Researcher: The target is a DinB-like domain-containing protein from the Terrabacteria group, and proteins of this family are typically helical bundles. The binder is a small helical protein of 69 residues. Here are both starting sequences.
Target: MSSAQEMLSRFGDADRCLRHLERSRQELLQLVEGLTDGVLLGRPGPEVWSPAEVLEHLALVEESAGKIIRRLRKVALGEAEPFPPPPPGRTRPDGRFLAPPPMEPKGGLTRAQLLERLEAVRQRLLLEVAESGERLPRPPTYAHPFFGELTALGWLQTLAYHERHHLQQLRQRLSRLAP
Starting binder: SEEEELEELLKFFEKVAGPEGAEIARQVHEAFKRNEIPKEVAQDMFKNFWDMYSKGNRGAYQFALTFIQ

Co-folded model of the target and the binder:
């Protein structure tokens, strides 16, 4: 097990991952509630996402990982190919991939729209975790760009890591705006 | 030295992926440092990223830059 995968394994089984995600979401929502709309929507610098853009990015990543967890369950049940094809129009005749859909936020969402989207992707994730059940720690796997081949449980662990990472990042960035 | 290790890494990636590849490797390495990712974890993450990118998965670059942005 690589050092990166060992870090992920510390998030534990599905129940522990979901508790981690619940805690980080509570902390994230409390942090965002304390922000004015100006701070929420404003970029601290030209290459630094606003808190709103970070929230949108979290939703995009969670939605993408949820679809991967669903695909891994389908493969395990014989309902999908063991090796998912790239998205339509992204494979060239020579077999090379085009870029996957960007996880980059588009912007332009209100506070209410962002919170609704975060809740919606979480509810879909919870349903997929429940559907996968005891299969989560089992093969098959799908490769993560940073963590290598992961089971569905591994992909869930990346979400626990990722939300905590960005929450910590937001806290650091916002502390530099302290009165 | 850490500077010599980075230089050798960039030479390797320029050799296998050209000047564009070396620049991408530098940007990902700097992103790990900015976000204070522990060295051993960052090395594994970079290795996995490079395995995908060098095999033609160019989307790994966009993902890497946004995942920890």
């Amino acid at each position: 097990m690589s050092s990166a995968q060992e870090m992920l394994s510390r998030f534990g089984d599905a129940d522990r991952c979901l508790r981690h995600l619940e805690r980080s979401r509570q902390e994230l929502l409390q942090l965002v509630e304390g922000l004015t709309d100006g701070v929420l929507l404003g970029r601290p610098g030209p290459e630094v996402w606003s808190p709103a853009e970070v929230l949108e990015h979290l939703a995009l990543v969670e939605e993408s990982a949820g679809k991967i967890i669903r695909r891994l369950r389908k493969v395990a049940l014989g309902e999908a190919e063991p090796f998912p094809p790239p998205p339509p129009g992204r494979t060239r005749p020579d077999g090379r991939f085009l870029a996957p859909p960007p996880m980059e936020p588009k912007g332009g969402l209100t506070r209410a729209q962002l919170l609704e989207r975060l809740e919606a992707v979480r509810q879909r994730l919870l349903l997929e975790v429940a559907e996968s059940g005891e299969r989560l720690p089992r093969p098959p796997t799908y490769a993560h760009p940073f963590f290598g081949e992961l089971t569905a449980l591994g992909w869930l662990q990346t979400l626990a890591y990722h939300e905590r990472h960005h929450l910590q990042q937001l806290r650091q960035r916002l502390s530099r705006l302290a009165p | 030295s850490e500077e010599e290790e980075l230089e050798e890494l960039l030479k390797f990636f320029e050799k296998v992926a050209g000047p564009e590849g070396a620049e991408i490797a530098r940007q990902v390495h700097e992103a790990f440092k900015r976000n204070e990712i522990p060295k051993e974890v960052a090395q594994d993450m970079f290795k996995n990223f490079w395995d995908m990118y060098s095999k033609g998965n160019r989307g790994a670059y966009q993902f890497a830059l946004t995942f920890i942005q």
Where does the binder sit?

Modeller: On a largely greasy, aromatic site. Its centre is target Phe146, in a strand-and-loop stretch from Ala143 to Gly148. Around it lie helix residues such as His57, Tyr161, His162 and His165, a proline-rich loop from Pro87 to Met103, and the chain's start at Ser2 to Met7. Binder helices 2, 3 and 4 and the tail after them cover this surface. Everything here is computed, not measured: the structures are models, and each effect is read from how a structure prediction model scores the interface.

Researcher: Starting from that design, is binding lost with Asn48Thr, Phe67Tyr and Gln69His together?

Modeller: Yes, predicted binding falls sharply, so the starting design stays the running best. In it, helix 3's Asn48 hydrogen-bonds through its side chain to the backbone of target Phe146. Phe67, late in helix 4, nestles among His144, Phe146, Phe147, Tyr161 and His162. Gln69, in the tail, lies against Trp49 and bonds to the backbone of Glu47. The variant has no reliable modelled placement, so its new contacts are unknown. One possible reason is that Tyr67 brings a polar hydroxyl into a mostly apolar pocket.

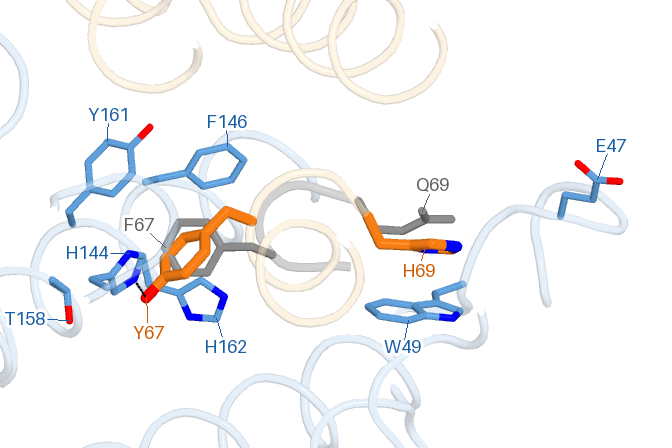
Close-up of Phe67Tyr and Gln69His, with old side chains in gray, new ones in orange and target residues, including Trp49, Phe146 and Tyr161, in blue. The close-ups each come from a single predicted structure, whose polar contacts are dashed; the description keeps to bonds found in a majority of the models.

Researcher: Might the Phe32Tyr, Asp44Tyr, Phe67Tyr variant be expected to bind the target more poorly?

Modeller: Yes, much poorer binding is expected, and the starting design is kept. Phe32, on helix 2, rests against target Phe146. Asp44, on helix 3, bonds through its side chain to the backbone of Ser3 and Ala4. Again the model gives no dependable placement. Asp44Tyr replaces a compact acid with a bulky neutral ring, which may cost those bonds, but the three changes can't be separated.

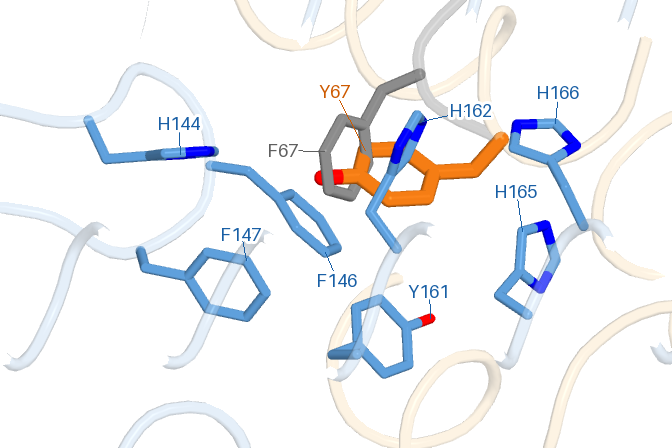
Close-up of Phe67Tyr beside target residues His144, Phe146, Tyr161 and His162.

Researcher: quick q: does Val41Ala with Phe63Met and Ala64Ser make the binder bind the target better?

Modeller: No, it's predicted to bind far worse, and the running best is unchanged. Val41, on helix 3, touches Ser3, Ala4 and Met7. On helix 4, Phe63 covers Met103, His144 and Pro145, while Ala64 sits on Phe146. With no trustworthy pose for the variant, the cause stays open. Perhaps the loss of apolar side chain at 41 and of the ring at 63 leaves less to hold a greasy surface.

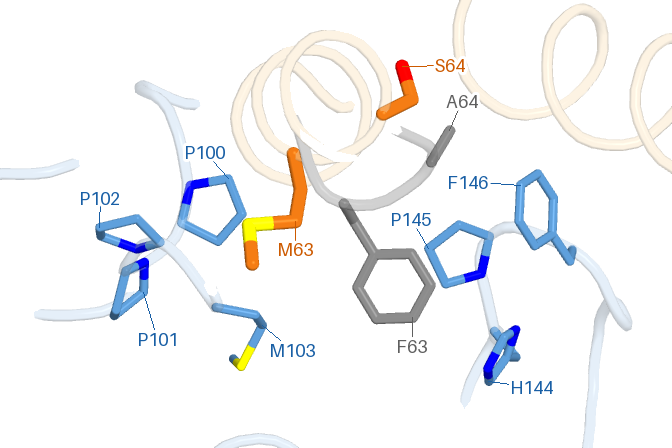
Phe63Met and Ala64Ser laid onto the earlier design's pose, near target residues Met103, His144, Pro145 and Phe146.

Researcher: True or false: compared with the running best, Asp44Tyr, Thr66Tyr and Phe67Tyr change binding to the target very little.

Modeller: False; predicted binding deteriorates greatly, and the starting design still leads. The new position is Thr66, on helix 4, which lies against Trp49 while its backbone bonds to His57. Tyrosine is much larger than threonine and may not fit there. The modelled complex is too uncertain to show it, and Asp44 and Phe67 change at the same time.

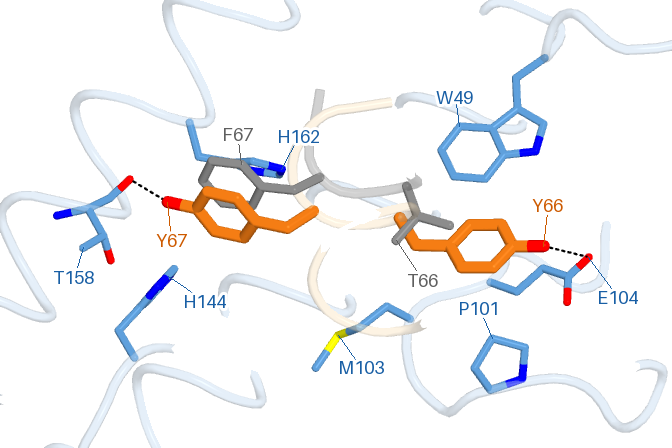
Close-up of Phe67Tyr and Thr66Tyr, with target residues Trp49, Met103, His144 and His162.

Researcher: Is binding lost with Met45Arg, Phe49Lys and Ile68Met?

Modeller: Yes, a large predicted loss, so nothing is carried forward. Met45 and Phe49, both on helix 3, press on target Phe146, and Phe49's backbone also pairs with that of Pro145. Ile68, in the tail, touches His165. No firm pose emerges for the variant. A likely reason is that two positive charges are poor company for Phe146; Ile68Met can't be judged separately.

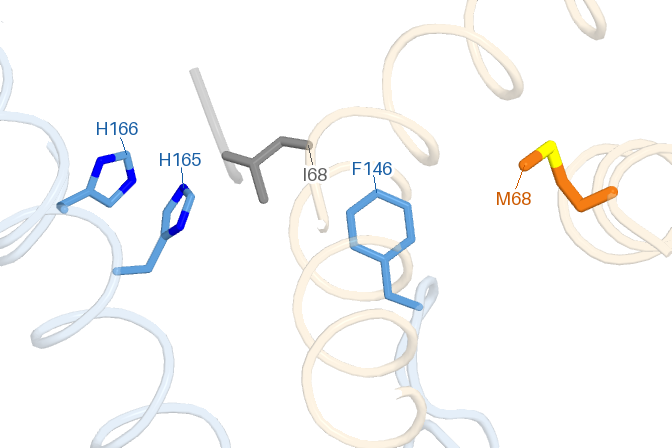
Ile68Met laid onto the earlier design's pose, near target residues Phe146, His165 and His166.

Researcher: Might the Val28Phe, Gln62Glu, Phe67Trp variant be expected to bind more poorly?

Modeller: No; it should bind far better, and all three mutations enter the running best. Val28, on helix 2, and Gln62, on helix 4, have no steady contact beforehand. Phe28 now reaches target Phe146, and Glu62 touches Pro101. Trp67 keeps Phe67's packing partners and adds Val61, though its backbone bond to His166 goes. Asn35 also gains a side-chain hydrogen bond to His165. Tryptophan's larger aromatic surface probably suits this pocket, but the gain belongs to the set.

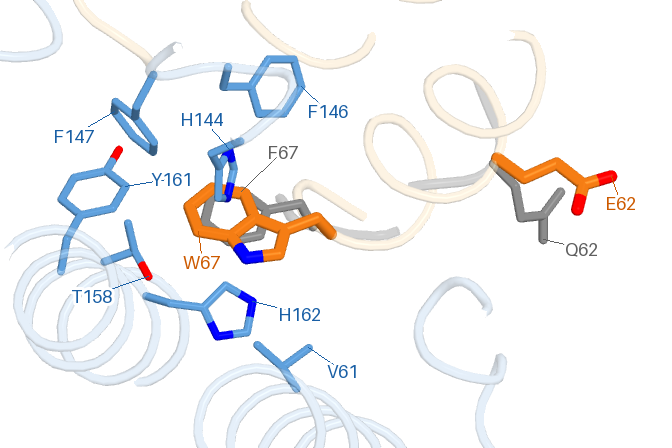
Close-up of Phe67Trp and Gln62Glu, with target residues Val61, His144, Phe146 and Tyr161.

Researcher: quick q: does Lys11Glu plus Ile68Phe make this new running best bind better?

Modeller: Yes, predicted binding goes up, and both mutations are carried forward. Position 11, on helix 1, has no steady target contact before or after. In the tail, Ile68 touches only Phe146, whereas Phe68 also packs against Tyr161 and His165, and its backbone bonds to Gln169. The added ring plausibly suits these aromatic neighbours. The contacts point to position 68, though neither mutation is tested alone.

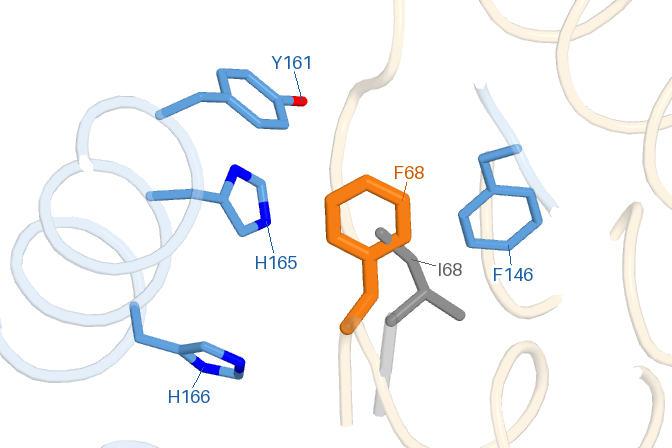
Close-up of Ile68Phe beside target residues Phe146, Tyr161 and His165.

Researcher: True or false: compared with the running best, Phe13Leu, Glu40Lys and Thr66Ile change binding very little.

Modeller: False; predicted binding deteriorates, though not drastically, and the running best stays. Position 13, on helix 1, has no steady contact either way, and position 40, on helix 3, only grazes Ser3 in both versions. Ile66 gains packing on Trp49, Met103 and Glu104 but loses the backbone bond to His57. Elsewhere, Phe49 lets go of Phe146. Perhaps the bulkier Ile66 disturbs the fit nearby.

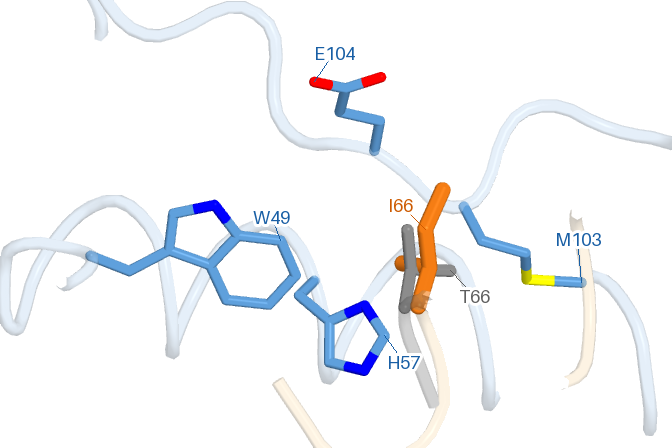
Close-up of Thr66Ile with target residues Trp49, His57, Met103 and Glu104.

Researcher: Is binding lost with Ile37Leu, Asp44Ser and Phe49Glu?

Modeller: Yes, predicted binding drops heavily, and the running best holds. Ile37, in the loop before helix 3, has only light contact with Tyr161 and His165. Asp44 still holds the backbone of Ser3 and Ala4, and Phe49 still covers Phe146. The variant's pose can't be relied on. Glu49 would set a negative charge against an aromatic ring, a probable handicap, but Asp44 loses its own charge in the same trial.

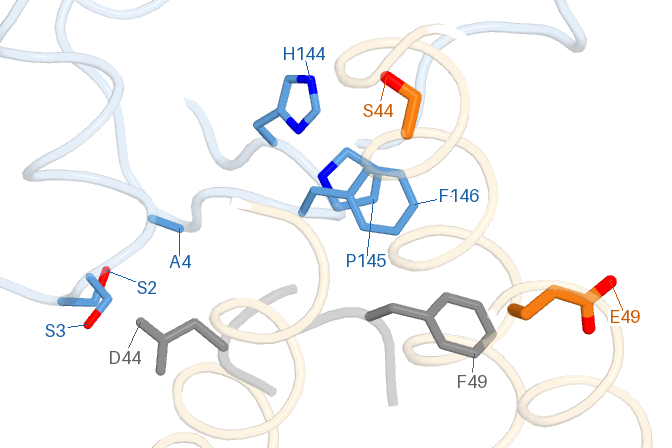
Asp44Ser and Phe49Glu laid onto the earlier design's pose, near target residues Ser3, Ala4, Pro145 and Phe146.

Researcher: Might the Phe13Leu, Ala31Leu, Phe63Tyr variant be expected to bind more poorly?

Modeller: No; it should bind better, and the three mutations join the running best. Leu13 remains without steady contact. Leu31, on helix 2, now grazes Phe146, which Ala31 doesn't reach. Tyr63 keeps Met103 and Pro145 and adds Pro100, while Arg58 comes to rest on Phe97. Tyrosine keeps the ring and adds a polar end, which may suit this loop edge, though the credit is shared.

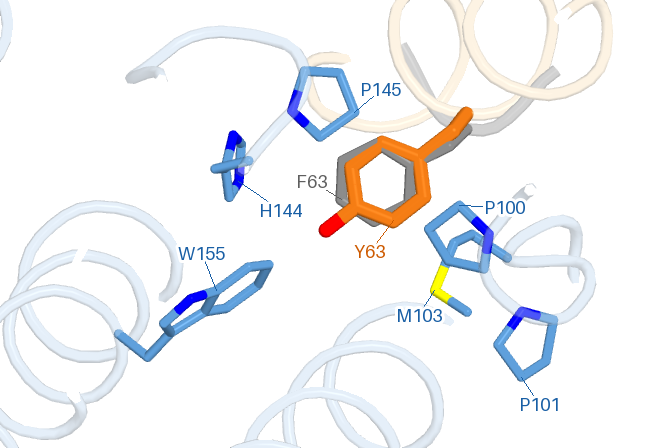
Close-up of Phe63Tyr with target residues Pro100, Met103 and Pro145.

Researcher: quick q: does Asn48Ser with Phe49Gln and Lys55Leu make the binder bind better?

Modeller: No, it's predicted to bind far worse, and the running best is kept. All three sit on helix 3. Ser48 still touches Phe146, but its side chain bonds to the backbone of Pro145 instead of Phe146. Gln49 keeps the backbone pairing with Pro145 yet loses its packing on Phe146. Leu55 gives up Lys55's backbone pairing with Gly89 for light contacts. Swapping an aromatic ring for a polar chain at 49 is one likely cost.

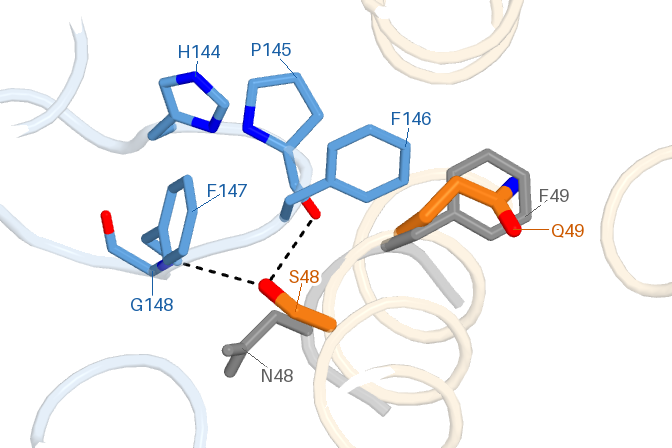
Close-up of Asn48Ser and Phe49Gln near target residues Pro145, Phe146 and Gly148.

Researcher: True or false: compared with the running best, Met52Ser, Ala60Lys and Ala64Pro change binding very little.

Modeller: False; predicted binding deteriorates badly, and none of the three is kept. Met52, on helix 3, covers Ala143, His144 and Pro145; Ser52 has no steady contact. Ala60, on helix 4, touches Pro145, and Lys60 loses that too. Pro64 still meets Phe146. Small polar and charged side chains seem poor substitutes on this apolar patch, although proline within a helix could also do harm.

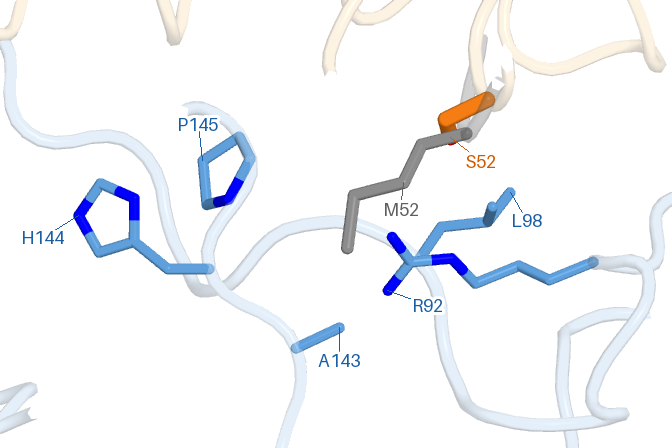
Close-up of Met52Ser with target residues Ala143, His144 and Pro145.

Researcher: Is binding lost with Met45Val and Asn48Tyr?

Modeller: Yes, a severe predicted loss, so the running best remains. Val45 keeps Phe146 but no longer reaches Phe147. Tyr48 packs on Pro145, Phe146 and Gly148, but Asn48's bond to the backbone of Phe146 disappears. Phe32, Met52 and Arg58 each lose a packing contact as well. Tyr48's bulk may push the helix out of its best fit.

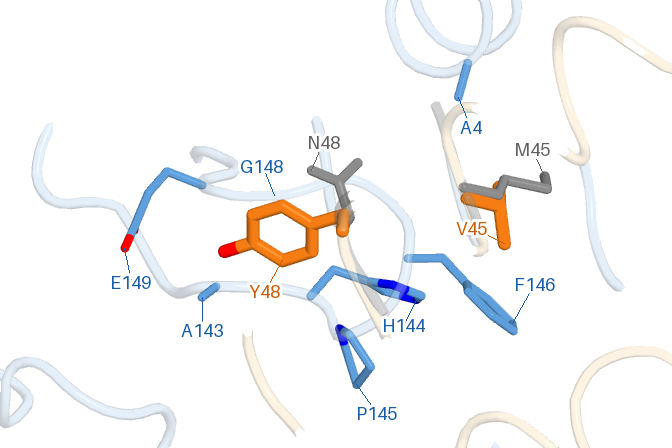
Close-up of Asn48Tyr and Met45Val with target residues Pro145, Phe146 and Gly148.

Researcher: Might the Asn57Gly, Tyr63Phe, Thr66Phe variant be expected to bind more poorly?

Modeller: Yes, poorer binding is expected, by a moderate margin, and the running best stands. Gly57, in the loop before helix 4, shifts its light touch from Phe97 and Ala99 to Pro86 and Pro87. Phe63 loses Pro100 and regains His144. Phe66 gains Trp49, Pro101 and Glu104 while keeping the backbone bond to His57. These contacts don't explain the decline.

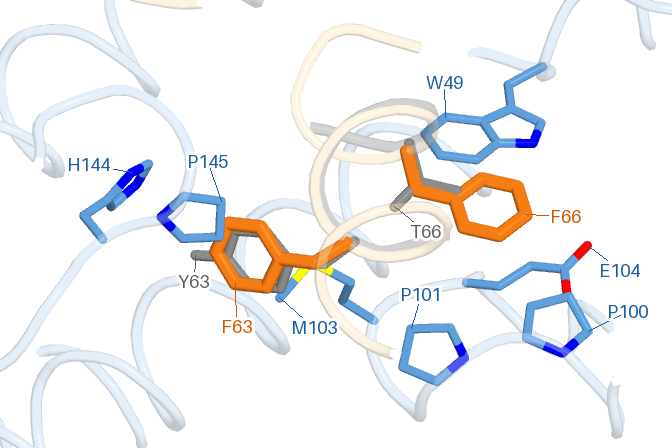
Close-up of Thr66Phe and Tyr63Phe with target residues Trp49, Pro100, Pro101 and His144.

Researcher: quick q: does Glu40Met with Met45Glu and Phe68Tyr make the binder bind better?

Modeller: No, predicted binding is far worse, and the running best is untouched. Glu40 only grazes Ser3, while Met45 packs on Phe146 and Phe147, and Phe68 on Phe146, Tyr161 and His165. The variant settles into no credible pose. Glu45's charge beside two phenylalanines is a plausible culprit, but Phe68Tyr can't be cleared.

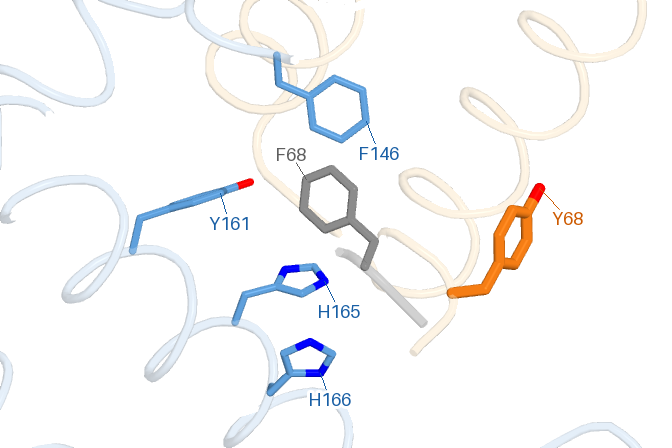
Phe68Tyr laid onto the earlier design's pose, near target residues Phe146, Tyr161 and His165.

Researcher: Which design is best overall, then?

Modeller: The one carrying Lys11Glu, Phe13Leu, Val28Phe, Ala31Leu, Gln62Glu, Phe63Tyr, Phe67Trp and Ile68Phe. It's predicted to bind far better than the starting design.
Final binder: SEEEELEELLEFLEKVAGPEGAEIARQFHELFKRNEIPKEVAQDMFKNFWDMYSKGNRGAYEYALTWFQ

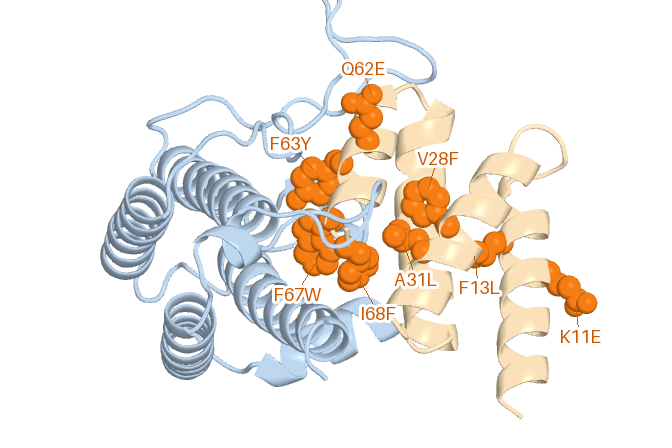
The whole final complex, with the target in pale blue, the binder in pale orange and the side chains that differ from the start as orange spheres.

Researcher: What does this target want from a binder?

Modeller: The predictions favor a broad apolar, aromatic face around target Phe146. Position 67 carries much of it: tryptophan appears in a winning set, tyrosine only in losing ones. Position 68 favors phenylalanine over isoleucine, while methionine and tyrosine appear only in losing sets. At 63 an aromatic ring looks useful, with tyrosine in the best design.

On helix 3, keep Met45, Phe49 and Met52 as apolar cover. Charged replacements at 45 and 49 all sit in losing sets, as do Met45Val, Phe49Gln and Met52Ser. Keep Asp44 and Asn48 for their side-chain bonds to the target's backbone; every replacement tried there accompanies a large predicted loss. On helix 4, Ala60 and Ala64 are best left small and apolar, and Thr66 left alone: isoleucine and phenylalanine add contacts there, yet their sets still fare worse. More contact isn't always better.

One doubt covers all of this: every trial combines mutations, so these are leanings, not proven single effects.